Engineer: The target is Cmr5, a protein associated with the CRISPR type III-B/RAMP module: MGNLEMMINNVAFKIVKEIENMKKEEKEWKKYKNEIEKALGVLSNDGVYAYWVYCKSKEIDKIFIEKIEPLMKYTKTTLNDGSYEEYFQKLSNDINDLLFFKEILERTLILARYHAKALGDD

The starting minibinder is: SLMSRLTRAERLFYKIRQNPKLRELFAGMTPEEIQIKILRAKAAGLFADDDDDDDDVIARIAA

The two are predicted to dock like this:
Amino acid sequence: MGNLEMMINNVAFKIVKEIENMKKEEKEWKKYKNEIEKALGVLSNDGVYAYWVYCKSKEIDKIFIEKIEPLMKYTKTTLNDGSYEEYFQKLSNDINDLLFFKEILERTLILARYHAKALGDD
Amino acid sequence: SLMSRLTRAERLFYKIRQNPKLRELFAGMTPEEIQIKILRAKAAGLFADDDDDDDDVIARIAA
């Protein structure tokens, strides 16, 4: 567990770094910056599976699902063949594992939101 | 209890997936479709009465 806090920090920085790269490439970076707060709200109010559905529906999964993949190794649920749908379905069947993942993902997104303030509106 | 740590939306999704009789009310739906139906019901105010039993709310969502 000593590496968990480091992983949370690293994933949060990775999310913001990807949004920063989009800003440097003059892509739709503000959309993704704003989605940190919205996705966090869905996670907190509606749960992890709802977060997965939301991210896919908004087509933000490349950042908000793929970049948080390292957090999945801290759960008892295994990611097989890169199937995120299967992962989140299985996770939702184990309340202890689900609540743990929800907590670490919430902490990650809260930290990402804080760091994303540095991107500004420029 | 662990169930008390879930929001109502989370608890309903869990119950539907774990209870075959409740799952049967959503026959033919994928987990994604079930989740969407729960969220639409929440937006429509079906969760407003905290005293409602979860199974009764689930039945109303499925109707």
């Amino acid at each position: 567990m000593g590496n968990l806090e480091m992983m949370i920090n690293n994933v949060a920085f990775k999310i913001v770094k990807e949004i920063e790269n989009m800003k440097k490439e003059e892509k739709e970076w503000k959309k993704y910056k704003n989605e940190i707060e919205k996705a966090l709200g869905v996670l907190s109010n509606d749960g992890v599976y709802a977060y997965w559905v939301y991210c896919k529906s908004k087509e933000i999964d490349k950042i908000f699902i793929e970049k948080i993949e390292p957090l999945m190794k801290y759960t008892k649920t295994t990611l097989n063949d890169g199937s995120y749908e299967e992962y989140f379905q299985k996770l939702s069947n184990d309340i202890n594992d689900l609540l743990f993942f929800k907590e670490i993902l919430e902490r990650t997104l809260i930290l990402a939101r804080y760091h994303a303030k540095a991107l500004g509106d420029d | 209890s662990l169930m008390s740590r879930l929001t109502r939306a989370e608890r309903l999704f869990y119950k539907i997936r774990q209870n075959p009789k409740l799952r049967e009310l959503f026959a033919g739906m994928t987990p994604e479709e079930i989740q969407i139906k729960i969220l639409r019901a929440k937006a429509a105010g079906l969760f407003a009465d905290d005293d409602d039993d979860d199974d009764d709310v689930i039945a109303r969502i499925a109707a």

How does it sit?

Analyst: All structures and binding changes here are computed predictions, not measurements. The binder's opening loop lies against target Ile95 and Leu99. Its first helix reaches target Ser92, Asn93 and Lys102, while its third covers target Asp46, Tyr49, Ala50 and Val53.

Engineer: That is our baseline. Binder Tyr14 touches target Asn93 and Ile95, while binder Arg17 touches target Gln89 and hydrogen-bonds to Asn93. What does Tyr14→Phe/Arg17→Leu do to predicted affinity?

Analyst: It reduces it. Phe14 keeps only Ile95, and Leu17 has no steady partner. The lost polar groups probably matter, though this step cannot separate the mutations.

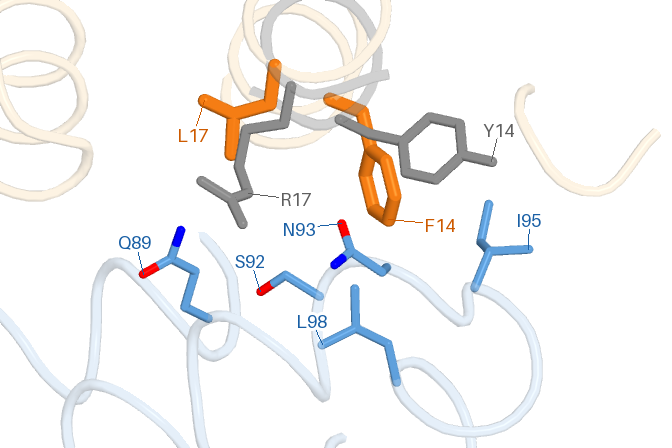
Tyr14→Phe/Arg17→Leu, old side chains gray and new orange, with target Gln89, Asn93 and Ile95 in blue. In every panel, a dashed line is a polar contact in that particular model; the text follows the consensus of the predictions, so the two can differ.

Engineer: Binder Phe13 rests on target Tyr49 and Ser92, and binder Gln35 on target Tyr49, Ala50 and Val53. Does Phe13→Tyr/Gln35→Arg weaken or strengthen the modelled association?

Analyst: It weakens it. The variant cannot be placed reliably, so no contacts explain the loss.

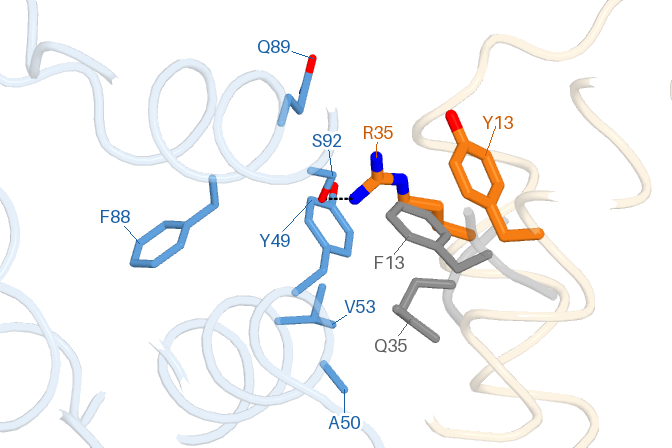
Phe13→Tyr/Gln35→Arg near target Tyr49, Ala50, Val53 and Ser92.

Engineer: Would Gln35→Arg alone, on that same patch, strengthen the predicted grip?

Analyst: No, it weakens it greatly, again with an uncertain placement. A long, charged side chain may suit this largely nonpolar patch poorly.

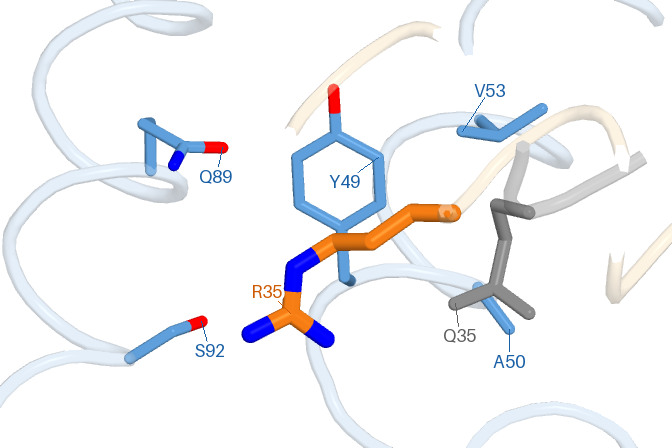
Gln35→Arg beside target Tyr49, Ala50 and Val53.

Engineer: Binder Leu6 lies on target Ile95 and Leu99, and binder Ala9 grazes target Asn45 and Asp46. Does Leu6→Gln/Ala9→Leu retain less predicted affinity than the baseline?

Analyst: Yes, far less, and no dependable arrangement emerges. Making a hydrophobic contact polar could be responsible, as could crowding at position 9.

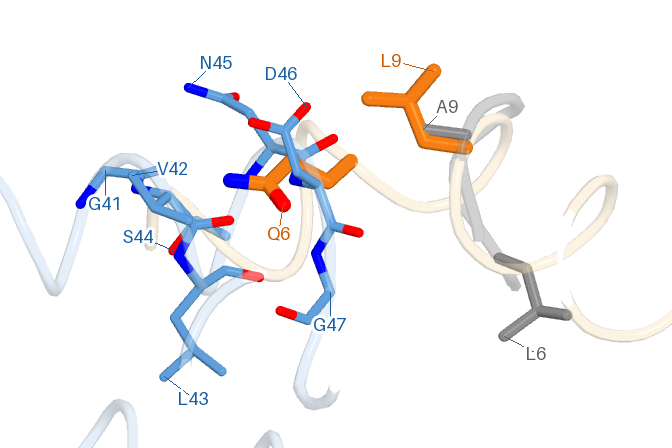
Leu6→Gln/Ala9→Leu laid onto the earlier design's pose, near target Asn45 and Asp46.

Engineer: Binder Glu10 touches target Asp46 and Gly47 and forms a salt bridge with target Lys102. What does Glu10→Ser do?

Analyst: It reduces predicted affinity. Ser10 hydrogen-bonds to the Asp46 backbone, but a short, neutral side chain apparently cannot make up for the lost charge pair.

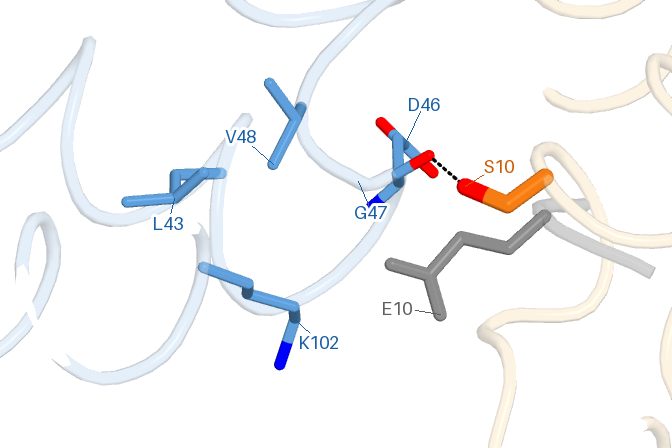
Glu10→Ser with target Asp46, Gly47 and Lys102.

Engineer: Binder Phe13 and Gln35 both lean on target Tyr49. Does Phe13→Val/Gln35→Phe weaken or strengthen the computed association?

Analyst: It weakens it sharply. With no trustworthy placement, it is unclear whether removing one ring or adding the other is to blame.

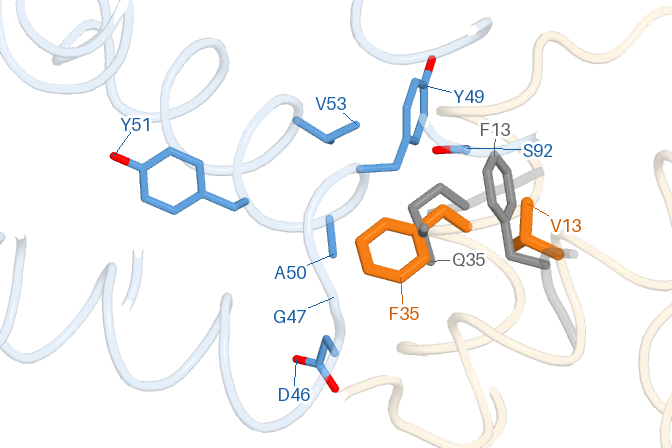
Phe13→Val/Gln35→Phe laid onto the earlier design's pose, near target Tyr49, Val53 and Ser92.

Engineer: Binder Glu32 touches target Val53, forms a salt bridge with target Lys56 and makes a backbone hydrogen bond to target Tyr49. Would Glu32→Val strengthen the modelled grip?

Analyst: Yes, it strengthens it and becomes the baseline. Val32 gives up the salt bridge and nestles against Tyr49 and Val53. A compact hydrophobic group seems to match these neighbours better than a carboxylate.

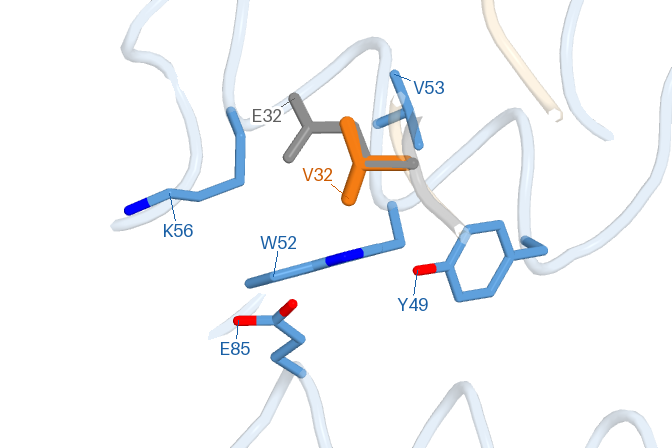
Glu32→Val with target Tyr49, Val53 and Lys56.

Engineer: Binder Gln35 sits against target Tyr49, Ala50 and Val53. Does Gln35→Tyr retain less predicted affinity than this baseline?

Analyst: Yes, much less. Tyr35 hydrogen-bonds to the target's Asp46 backbone but leaves Val53, and binder Thr7 loses target Asn45. The rigid ring may push the interface out of register.

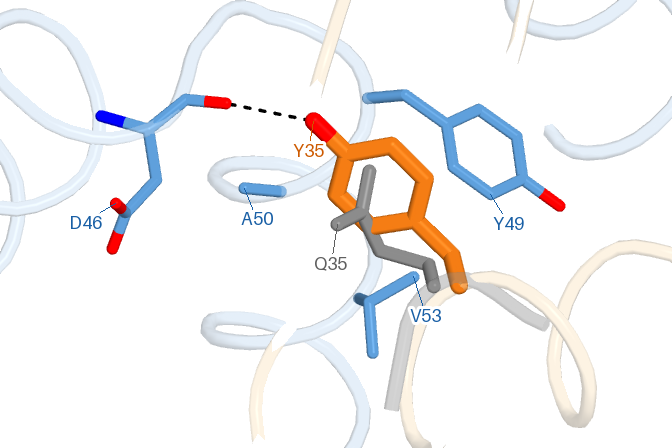
Gln35→Tyr with target Asp46, Tyr49, Ala50 and Val53.

Engineer: Binder Leu22, in the second helix, has no lasting contact with the target. Does Leu22→Phe weaken or strengthen the predicted association?

Analyst: It strengthens it, so Phe22 joins Val32 in the baseline. It has no steady target partner either, and the contacts do not explain the gain. Better packing within the binder is one possibility.

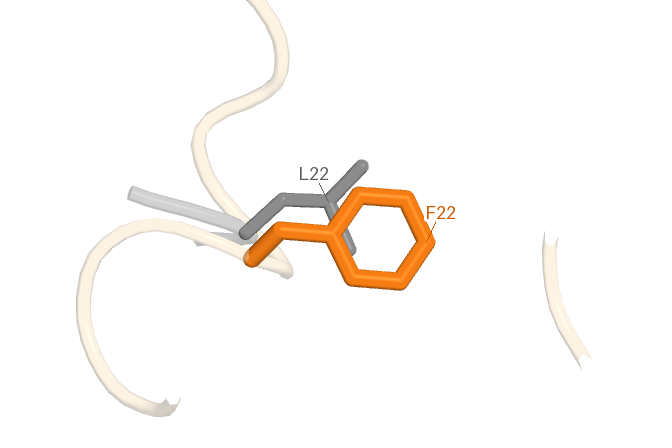
Leu22→Phe, with no target residue close enough to draw.

Engineer: Binder Tyr14 now rests on target Ile95. Would Tyr14→Glu tighten the computed grip?

Analyst: No, it loosens it greatly. Glu14 still touches Ile95 and hydrogen-bonds to target Ser92, but binder Phe13 loses Ser92 and binder Gln18 loses its bond to target Asn93. A carboxylate is probably a poor substitute for a ring beside isoleucine.

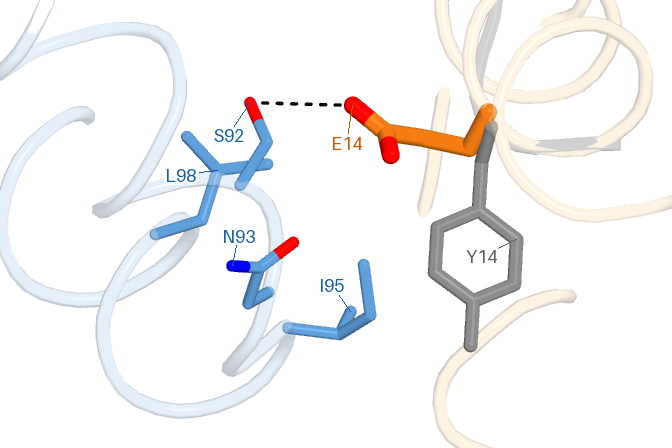
Tyr14→Glu with target Ser92, Asn93 and Ile95.

Engineer: Binder Leu2, in the opening loop, touches target Ile95 and Asn96. Does Leu2→Arg retain less modelled affinity than the baseline?

Analyst: Yes, it retains less. Arg2 keeps both partners, but binder Leu6 slips off Ile95, suggesting that the charge disturbs this hydrophobic cluster.

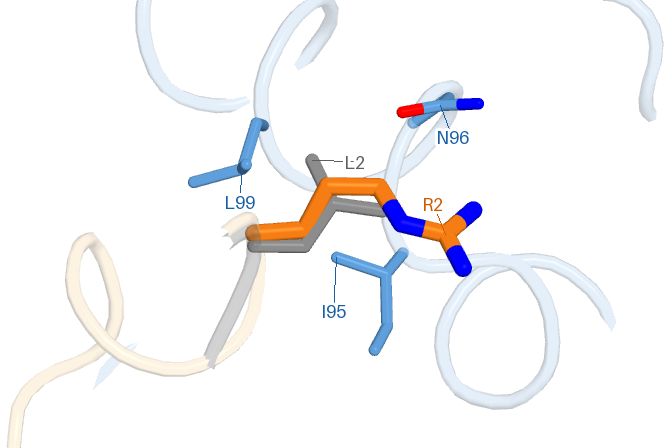
Leu2→Arg with target Ile95, Asn96 and Leu99.

Engineer: Binder Gln35 touches target Tyr49, Ala50 and Val53, and now hydrogen-bonds to the Ala50 backbone. The binder's own Asp50, in a loop, has no steady target contact. What does Gln35→Met/Asp50→Glu do?

Analyst: It raises predicted affinity, and both mutations enter the baseline. Met35 covers the same patch, while binder Glu50 stays unengaged. Flexible, nonpolar methionine may fit where arginine and rings struggle, but neither mutation is isolated, so the credit belongs to the pair.

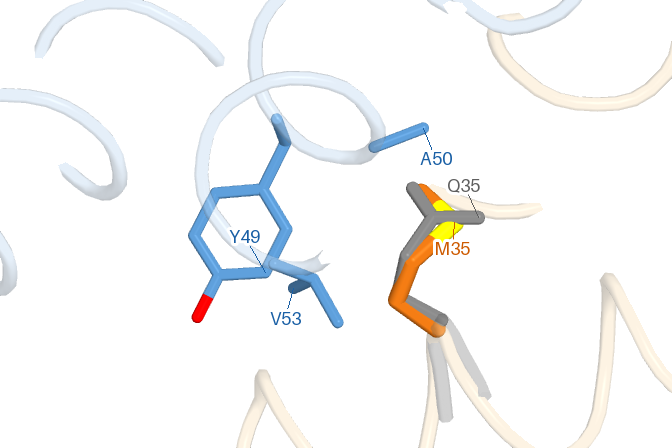
Gln35→Met with target Tyr49, Ala50 and Val53.

Engineer: Binder Phe13 lies against target Tyr49 and Ser92. Does Phe13→Met weaken or strengthen the modelled association?

Analyst: It weakens it. Met13 only brushes Tyr49, and binder Glu10 loses its salt bridge to target Lys102. The broad ring probably helps seat the first helix.

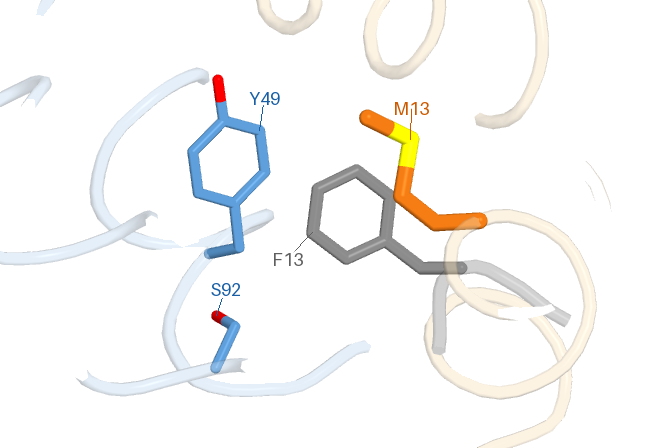
Phe13→Met with target Tyr49 and Ser92.

Engineer: Binder Glu10 pairs with target Lys102, and binder Arg17 hydrogen-bonds to the target's Asn93 and Gln89 backbone. Would Glu10→His/Arg17→Gln strengthen the predicted grip?

Analyst: No, it weakens it. His10 turns to target Ser92 and Leu98, bonding to the Ser92 backbone, while Gln17 finds no regular partner. Losing either the salt bridge or arginine's reach could account for it.

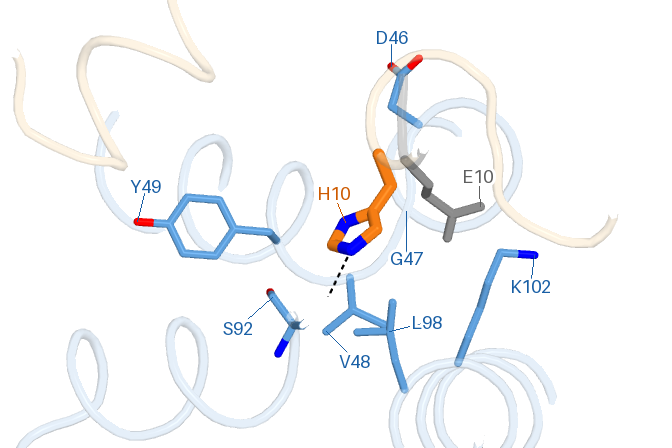
Glu10→His with target Asp46, Ser92, Leu98 and Lys102.

Engineer: Binder Pro31, in the third helix, meets target Tyr49 and Gln89. Does Pro31→Lys retain less computed affinity than the baseline?

Analyst: Yes, far less. Lys31 keeps only Gln89, and binder Glu10 and Phe13 lose target Lys102 and Ser92 respectively. Proline's compact ring may set how this helix meets Tyr49.

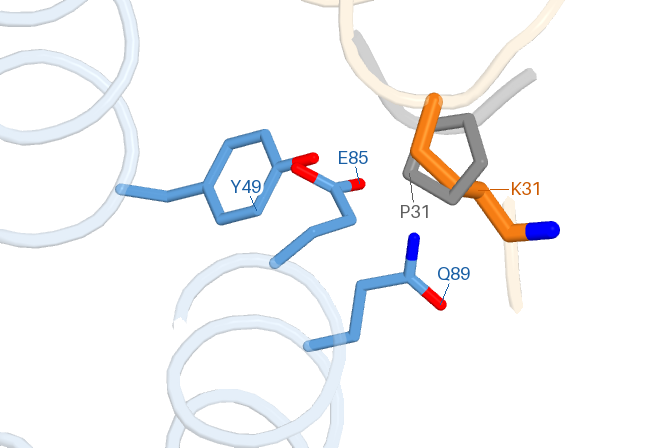
Pro31→Lys with target Tyr49, Glu85 and Gln89.

Engineer: Binder Tyr14 touches target Asn93 and Ile95, and Pro31 has those same Tyr49 and Gln89 contacts. What does Tyr14→Lys/Pro31→Leu do?

Analyst: It greatly reduces predicted affinity. Lys14 hardly reaches Ile95, and Leu31 loses Tyr49 just as lysine does. That suggests shape matters at position 31 beyond hydrophobicity, although either mutation could drive the loss.

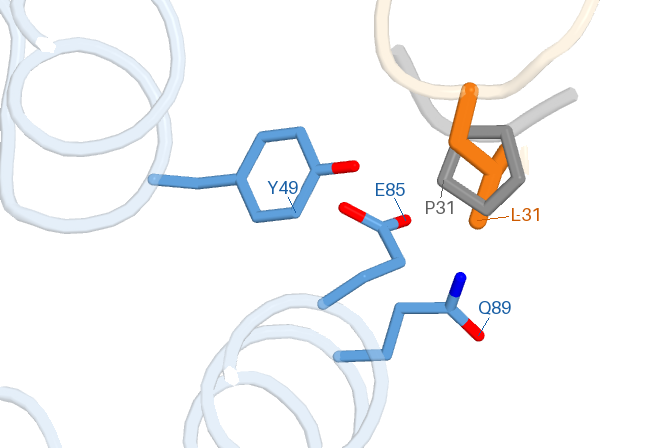
Pro31→Leu with target Tyr49, Glu85 and Gln89.

Engineer: Binder Ala9 now rests on target Asp46. Does Ala9→Val weaken or strengthen the predicted association?

Analyst: It does neither to any clear degree, so Ala9 stays. Val9 touches the same residue, and its extra bulk appears to add little.

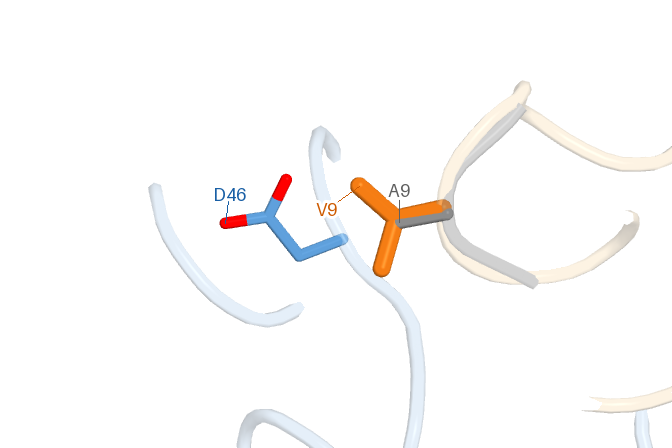
Ala9→Val beside target Asp46.

Engineer: Which design comes out best overall?

Analyst: The one carrying Leu22→Phe/Glu32→Val/Gln35→Met/Asp50→Glu. It is predicted to bind far better than the start, with a confidently modelled interface: SLMSRLTRAERLFYKIRQNPKFRELFAGMTPVEIMIKILRAKAAGLFADEDDDDDDVIARIAA

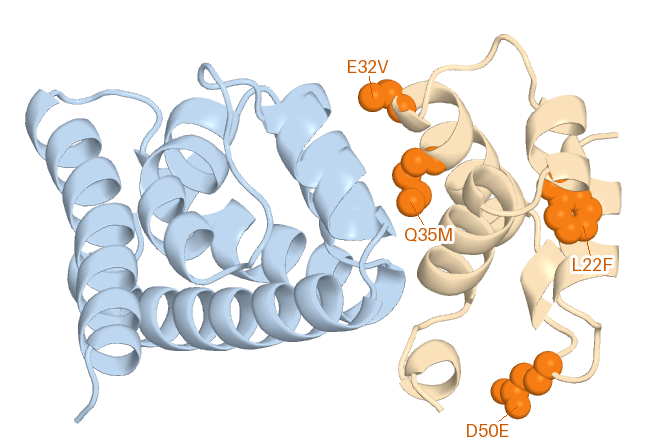
The final complex, target pale blue and binder pale orange, with side chains that differ from the start as orange spheres.

Engineer: What does this target want from a binder?

Analyst: The predictions favor compact or flexible nonpolar side chains over target Tyr49, Ala50 and Val53, supplied by binder Pro31, Val32 and Met35, the last judged only alongside Glu50. They favor aromatic rings at binder positions 13 and 14, and leucines at 2 and probably 6 against target Ile95. Binder Phe22 seems to help indirectly.

Among polar contacts, they favor keeping binder Glu10 opposite target Lys102, and probably binder Arg17 within reach of target Gln89 and Asn93. On the binder, they argue against arginine or a bulky ring at 35, charge at 2 or 14, and replacing Pro31. A new hydrogen bond is no assurance of better predicted binding when existing packing or a salt bridge is lost along the way.